The target is the nitrogen fixation protein NifS from Enterobacterales.

Target sequence: MENKAIYFIHSPSPLLGRSPLQRGFFPYALTDKYIKALQGELDKRDFGWKVFADDTESNVEVLIARTPALLVCAPGLRFLFSHRGFDADKIVWLNVIEYTSANPKPVIKRLLELNAAFRS

Starting minibinder sequence: SLELIFKLFMVMEQIVEIAENNGYKTKVEIFNGRTYLNIYKDGKIVLAVDGTFLIKIQEGASDEEIQYYLNYVKRMKEKLKKIVN

Folding the sequences together gives this model.
Amino acid sequence: MENKAIYFIHSPSPLLGRSPLQRGFFPYALTDKYIKALQGELDKRDFGWKVFADDTESNVEVLIARTPALLVCAPGLRFLFSHRGFDADKIVWLNVIEYTSANPKPVIKRLLELNAAFRS
Amino acid sequence: SLELIFKLFMVMEQIVEIAENNGYKTKVEIFNGRTYLNIYKDGKIVLAVDGTFLIKIQEGASDEEIQYYLNYVKRMKEKLKKIVN
């Protein structure tokens, strides 16, 4: 089941000397809409992945320990999500249009690519 | 405002797209507490875009400040266009 989890990263990583508040740049409603659209597409294709909003406060060490299939990141987090030690091939960086239109195609494409390459 | 933040991120995404479509590599790197989008040709940095302002926007930058950063990234996009042409 852990290999079937996808986490949507919606907030910047905590920074040394910064407030512990985890705020993204966008309302949670957009993240919720995206998660629902992606989960719906996975369900239509009878894929067994489950999509969760990140509950780790963007803590990459906790995420690594969970061994997720994929991380999906809201726009702008390419600059503000510390992902050292996480397999970069398993991170999808959404652009503004993909995120705001709730377009799941970039995520579906990556999952298919990873499964085709991941034959062990 | 959300609209200005959208525009800012769209320009930054365009910078990445222009670089990669022209065979350049892009990498986000942290140096001395600053976050850069570095653009590489043949293993050498040809443009560095300072993205540290994103921390300030997260902390609650005014629309005037966001507009200033939007203008900065637009200038960096134009510099990249000249480099790849």

All structures and binding outcomes here come from computation, and none has been measured.

## Phe9Leu/Ile55Trp

The binder's Phe9, in helix 1, rests against target Phe25, Phe26, Pro75 and Gly76, while its Ile55, in helix 2, grazes target Leu15, Arg18 and Leu80. Is binding better after Phe9Leu/Ile55Trp, or not?

It is predicted to be far worse, so the starting design remains the parent sequence. The mutant cannot be placed reliably on the target, and this pairing alone cannot show which mutation is responsible.

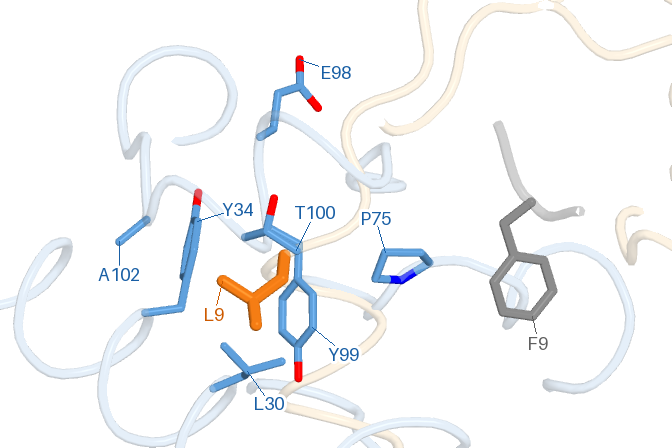
Phe9Leu is overlaid on the parent's pose, with the old side chain gray, the new one orange and target residues, including Pro75, Tyr99 and Thr100, blue. Here and below, any dashes link polar atoms that lie close in one sampled model; the discussion ignores those that don't recur across predictions.

## Thr35Arg

Thr35, in the binder's strand 2, just reaches target Phe79. Does Thr35Arg improve binding?

Yes, according to the prediction, and Arg35 joins the parent sequence. The arginine only brushes target Leu15 and Phe79, so the contacts offer little explanation.

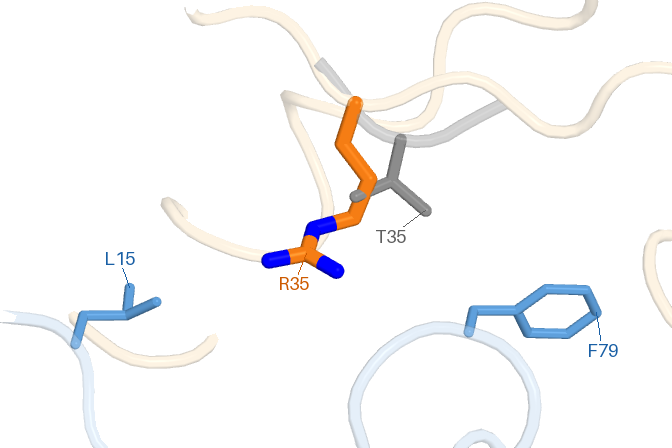
Thr35Arg is shown with target Leu15 and Phe79.

## Leu54Asn

Leu54, in the binder's helix 2, lies against target Phe79 and Leu80. Does Leu54Asn leave binding unchanged?

No, predicted binding falls sharply, and leucine stays. No dependable bound arrangement emerges. A polar amide is probably a poor partner for these two hydrophobic side chains.

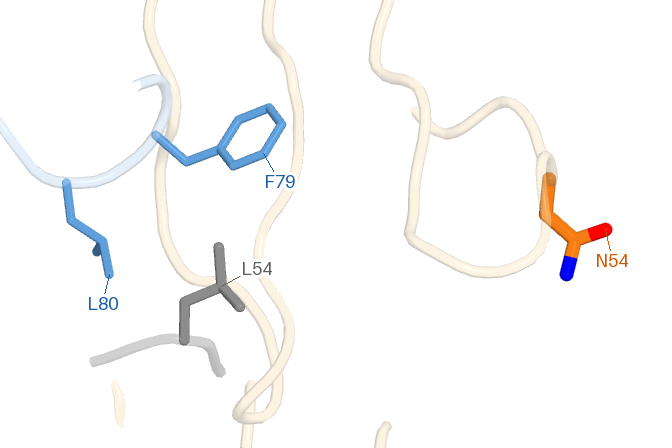
Leu54Asn is overlaid on the parent's pose beside target Phe79 and Leu80.

## Glu59Gln

The binder's Glu59, in helix 2, forms a salt bridge with target Arg18. If Glu59Gln were the only change, would binding remain the same?

Yes, roughly, in the model, and the mutation is not kept. Glutamine makes no lasting target contact, which suggests that the salt bridge contributes little.

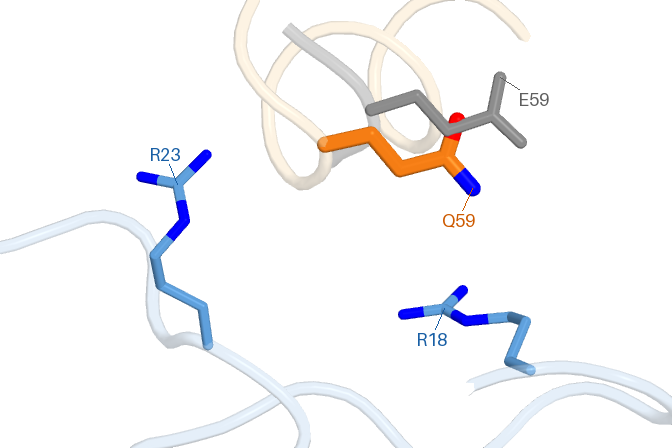
Glu59Gln appears with target Arg18 and Arg23.

## Phe9Leu

The binder's Phe9 sits among target Phe25, Phe26, Pro75 and Gly76. In what direction, if any, would Phe9Leu alone move binding?

Predicted binding moves upward, and Leu9 is carried forward. Leucine keeps the same partners, while binder Ile5 and Leu54 gain contact with target Phe25. A smaller hydrophobic residue may let both helices settle closer. This also points to Ile55Trp as the likely problem in the first mutant, although that design lacks Arg35.

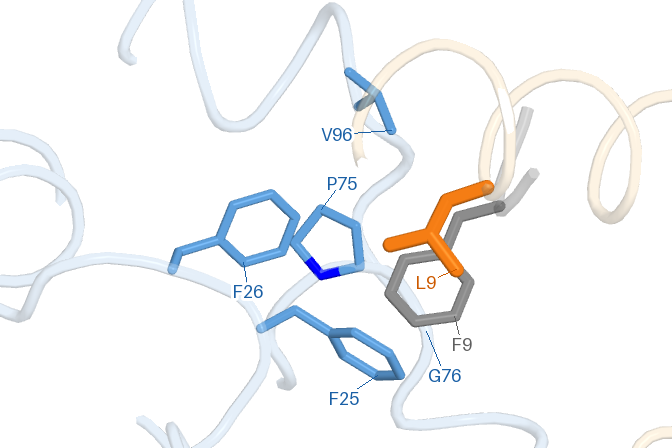
Phe9Leu is shown among target Phe25, Phe26, Pro75 and Gly76.

## Ile55Asn

The binder's Ile55 now leans on target Leu15. Would Ile55Asn help or hurt the interaction?

It is predicted to hurt badly, so isoleucine stays. Asparagine only skims target Leu15, Arg18 and Leu80, and binder Leu54 loses target Phe25. Nonpolar packing here seems to help hold helix 2 in position.

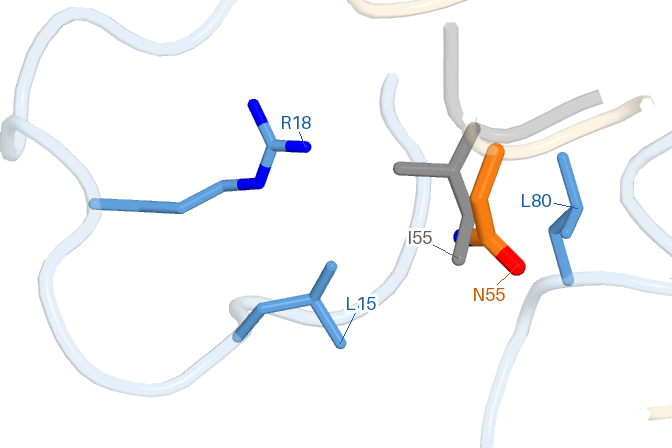
Ile55Asn appears with target Leu15, Arg18 and Leu80.

## Gly51Ile/Gln58Leu

Gly51, in a binder loop, has no stable target contact. Gln58, in the binder's helix 2, meets target Pro12, Gly24 and Phe25 and hydrogen-bonds to Gln22 and the Gly24 backbone. Is binding better after Gly51Ile/Gln58Leu, or not?

Predicted binding is better, and both mutations enter the parent sequence. Ile51 reaches target Phe79, while Leu58 retains the packing without the hydrogen bonds. Added hydrophobic contact is a plausible cause, but neither mutation can be credited separately.

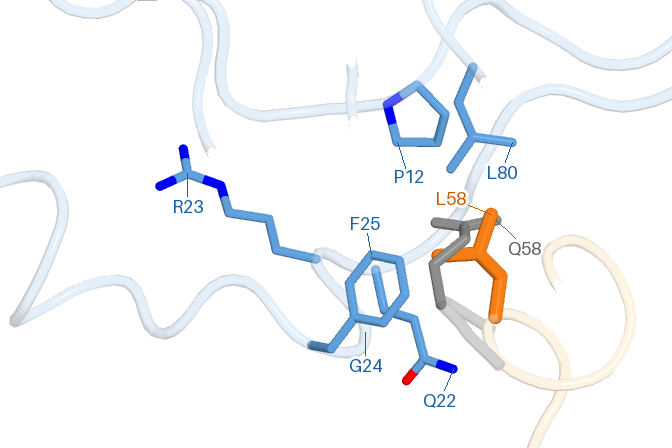
Gln58Leu is shown with target Pro12, Gln22, Gly24 and Phe25.

## Glu13Met

Glu13, in the binder's helix 1, touches target Asn95 and hydrogen-bonds to the backbone of target Val96. Does Glu13Met improve binding?

No, it weakens modelled binding, and glutamate stays. Methionine lies against target Arg78 and Phe79 instead, and binder Glu20 gains a salt bridge to that arginine. These contacts apparently fail to compensate for the lost backbone hydrogen bond.

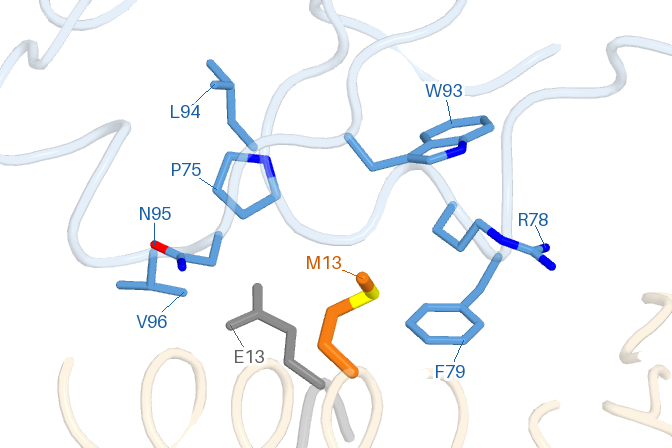
Glu13Met appears with target Arg78, Phe79, Asn95 and Val96.

## Val28Ile/Arg35Gln

The binder's Val28, in strand 1, contacts target Phe79, and its Arg35 now hydrogen-bonds to that residue's backbone. Does Val28Ile/Arg35Gln leave binding unchanged?

No, computed binding goes down, and neither mutation is kept. Ile28 still meets target Phe79, but Gln35 only grazes target Leu15, Phe79 and Leu80. Glutamine may be too short to make the hydrogen bond, though a cost from the bulkier Ile28 cannot be excluded.

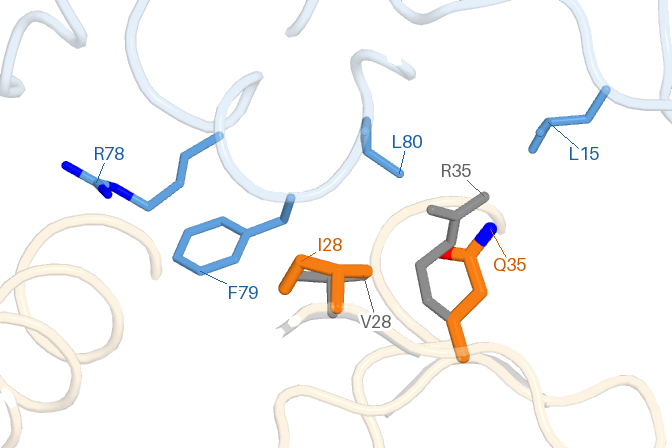
Val28Ile/Arg35Gln is shown with target Leu15, Phe79 and Leu80.

## Ile5Lys/Phe6Met

In the binder's helix 1, Ile5 rests on target Phe25, and Phe6 on target Val96 and Thr100. If Ile5Lys/Phe6Met were the only difference from the parent sequence, would binding remain the same?

Yes, it is predicted to be about the same, and the pair is set aside. Lys5 scarcely reaches target Phe25, while Met6 adds target Phe26. Elsewhere, binder Ile55 and Glu59 gain packing, while binder Leu9, Ile57 and Leu58 lose some. Gains and losses may cancel.

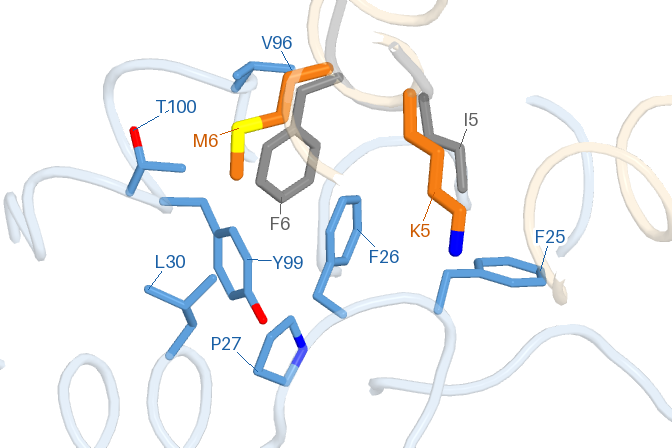
Ile5Lys/Phe6Met appears with target Phe25, Phe26, Val96 and Thr100.

## Phe6Met

The binder's Phe6 still contacts target Val96 and Thr100. Which way, if at all, would Phe6Met alone move binding?

It moves upward in the prediction, and Met6 joins the parent sequence. Methionine keeps target Val96 and trades Thr100 for Phe26, perhaps because a flexible chain fits better than a rigid ring. By comparison, Ile5Lys appears to erase this benefit in the previous mutant.

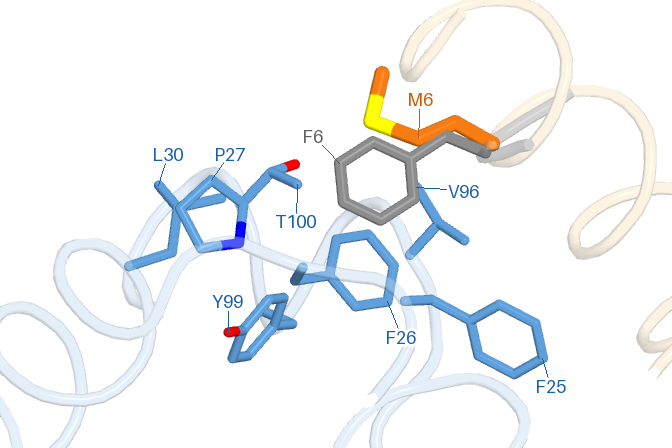
Phe6Met is shown with target Phe26, Val96 and Thr100.

## Leu37Phe

Leu37, in the binder's strand 2, sits against target Phe79. Would Leu37Phe help or hurt?

Neither, really: predicted binding is similar, and leucine stays. Phenylalanine touches the same target residue, so an aromatic ring seems to add nothing here.

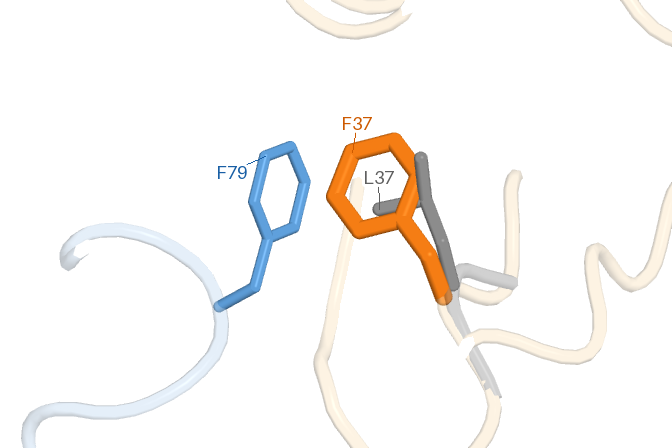
Leu37Phe appears beside target Phe79.

## Leu9Ser

The binder's Leu9 nestles among target Phe25, Phe26, Pro75 and Gly76. Is binding better after Leu9Ser, or not?

No, it is modelled as much worse, and leucine is retained. Serine loses both aromatic partners and only brushes target Pro75, Gly76 and Val96, while binder Met10 loses target Ile97. Although leucine outperforms the larger phenylalanine, serine is probably too small and polar to fill this site.

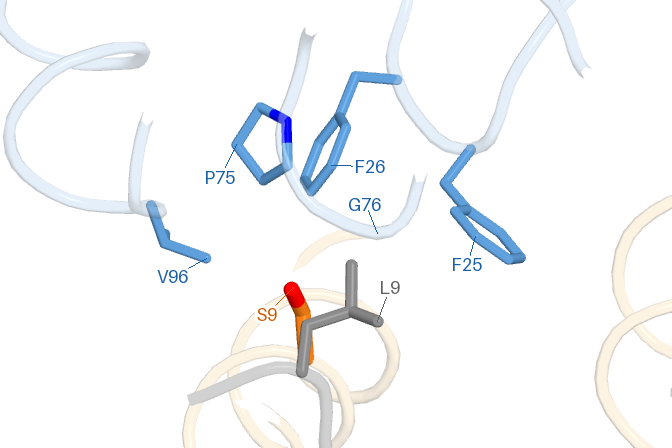
Leu9Ser is shown among target Phe25, Phe26, Pro75 and Gly76.

## Leu9Phe/Leu54Val

The binder's Leu9 contacts target Phe25, Phe26, Pro75 and Gly76, and its Leu54 spans target Phe25, Phe79 and Leu80. Does Leu9Phe/Leu54Val improve binding?

No, predicted binding is far worse, and both leucines stay. Phe9 trades target Pro75 for Phe79, and Val54 keeps only target Leu80. Binder Glu13 shifts to target Arg78 and Phe79, losing its backbone hydrogen bond. More bulk at one position and less reach at the other may unseat the binder, though their shares cannot be separated.

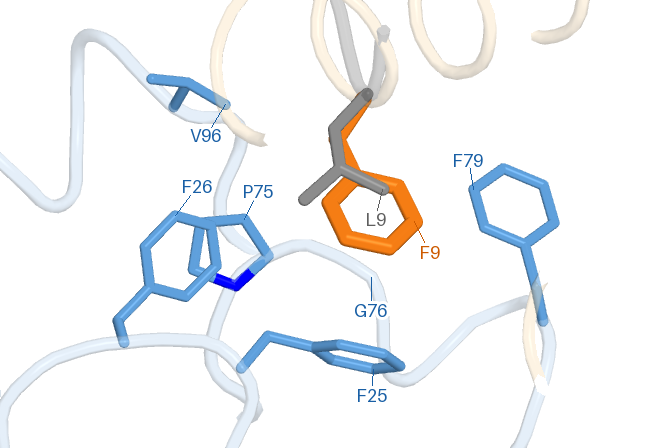
Leu9Phe appears with target Phe25, Phe26, Pro75 and Phe79.

## Glu20Asp

Glu20, in the binder's helix 1, makes only glancing contact with target Arg78. Does Glu20Asp leave binding unchanged?

Yes, computed binding is essentially unchanged, and the parent sequence stands. The shorter aspartate has no persistent target contact, but there is probably little to lose.

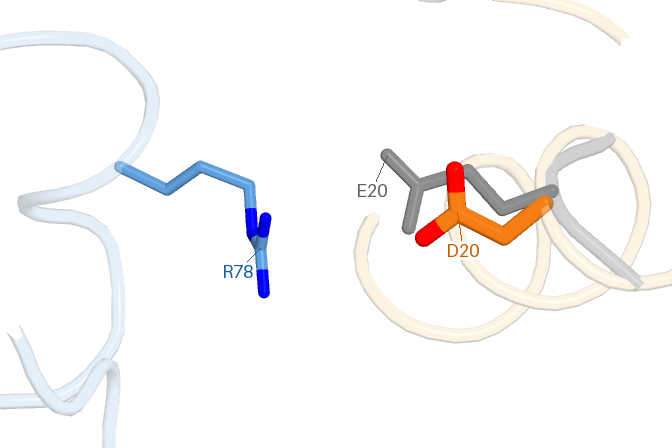
Glu20Asp is shown with target Arg78.

## Glu20Ile

Glu20Ile removes the charge from the same binder position near target Arg78. With that as the only difference, would binding remain the same?

Yes, approximately, in the prediction, so glutamate stays. Isoleucine finds no steady partner either, suggesting that this position lies outside the working interface.

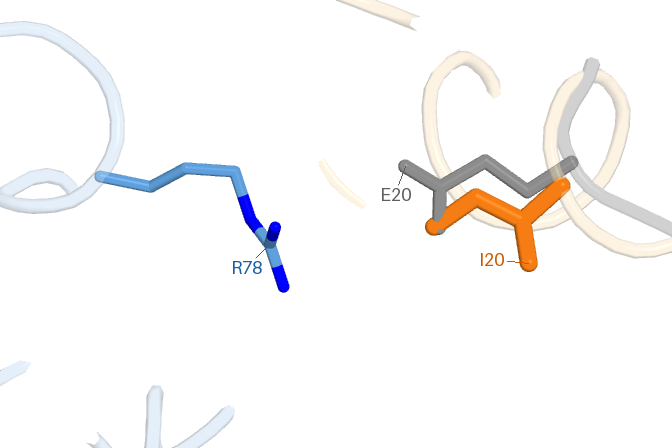
Glu20Ile appears with target Arg78.

## Leu54Arg

The binder's Leu54 bridges target Phe25, Phe79 and Leu80. In what direction, if any, would Leu54Arg move binding?

Predicted binding moves steeply downward, and leucine stays. Arginine keeps target Phe25 and Leu80 but loses Phe79, and binder Met6, Leu9 and Met12 each lose some packing. A long, charged side chain in this hydrophobic patch probably disturbs the fit of helix 1 as well.

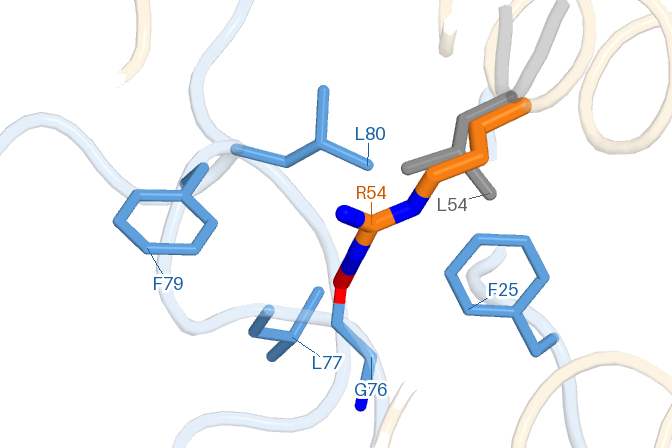
Leu54Arg is shown with target Phe25, Phe79 and Leu80.

## The resulting design

The best design carries Phe6Met/Phe9Leu/Thr35Arg/Gly51Ile/Gln58Leu. Its interface is confidently modelled, and it is predicted to bind far better than the start.

Final sequence: SLELIMKLLMVMEQIVEIAENNGYKTKVEIFNGRRYLNIYKDGKIVLAVDITFLIKILEGASDEEIQYYLNYVKRMKEKLKKIVN

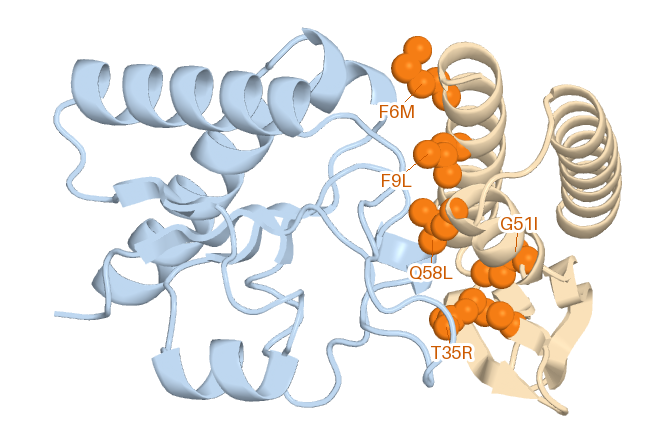
The whole complex shows the target in pale blue and the binder in pale orange, with side chains that differ from the start as orange spheres.

The predictions favor a largely hydrophobic binder face covering two aromatic regions of the target. Binder Leu2, Ile5, Met6, Leu9, Ile57 and Leu58 gather around target Phe25 and Phe26. Binder Met12, Val16, Val28, Leu37 and Ile51 surround target Phe79, and binder Leu54 links the two regions.

Among the side chains tried, the predictions prefer leucine at binder positions 9 and 54, flexible methionine at 6 and isoleucine at 55, with Ile51 and Leu58 favored as a pair. They also favor Glu13 and Arg35, which can hydrogen-bond to the target backbone at Val96 and Phe79, respectively. The mutations tried at binder positions 20, 37 and 59 make little difference.

For strong predicted binding, avoid polar or charged replacements at binder positions 9, 54 and 55, an aromatic ring at 9, and loss of the Glu13 hydrogen bond. Lysine at 5 and tryptophan at 55 are probably best avoided too.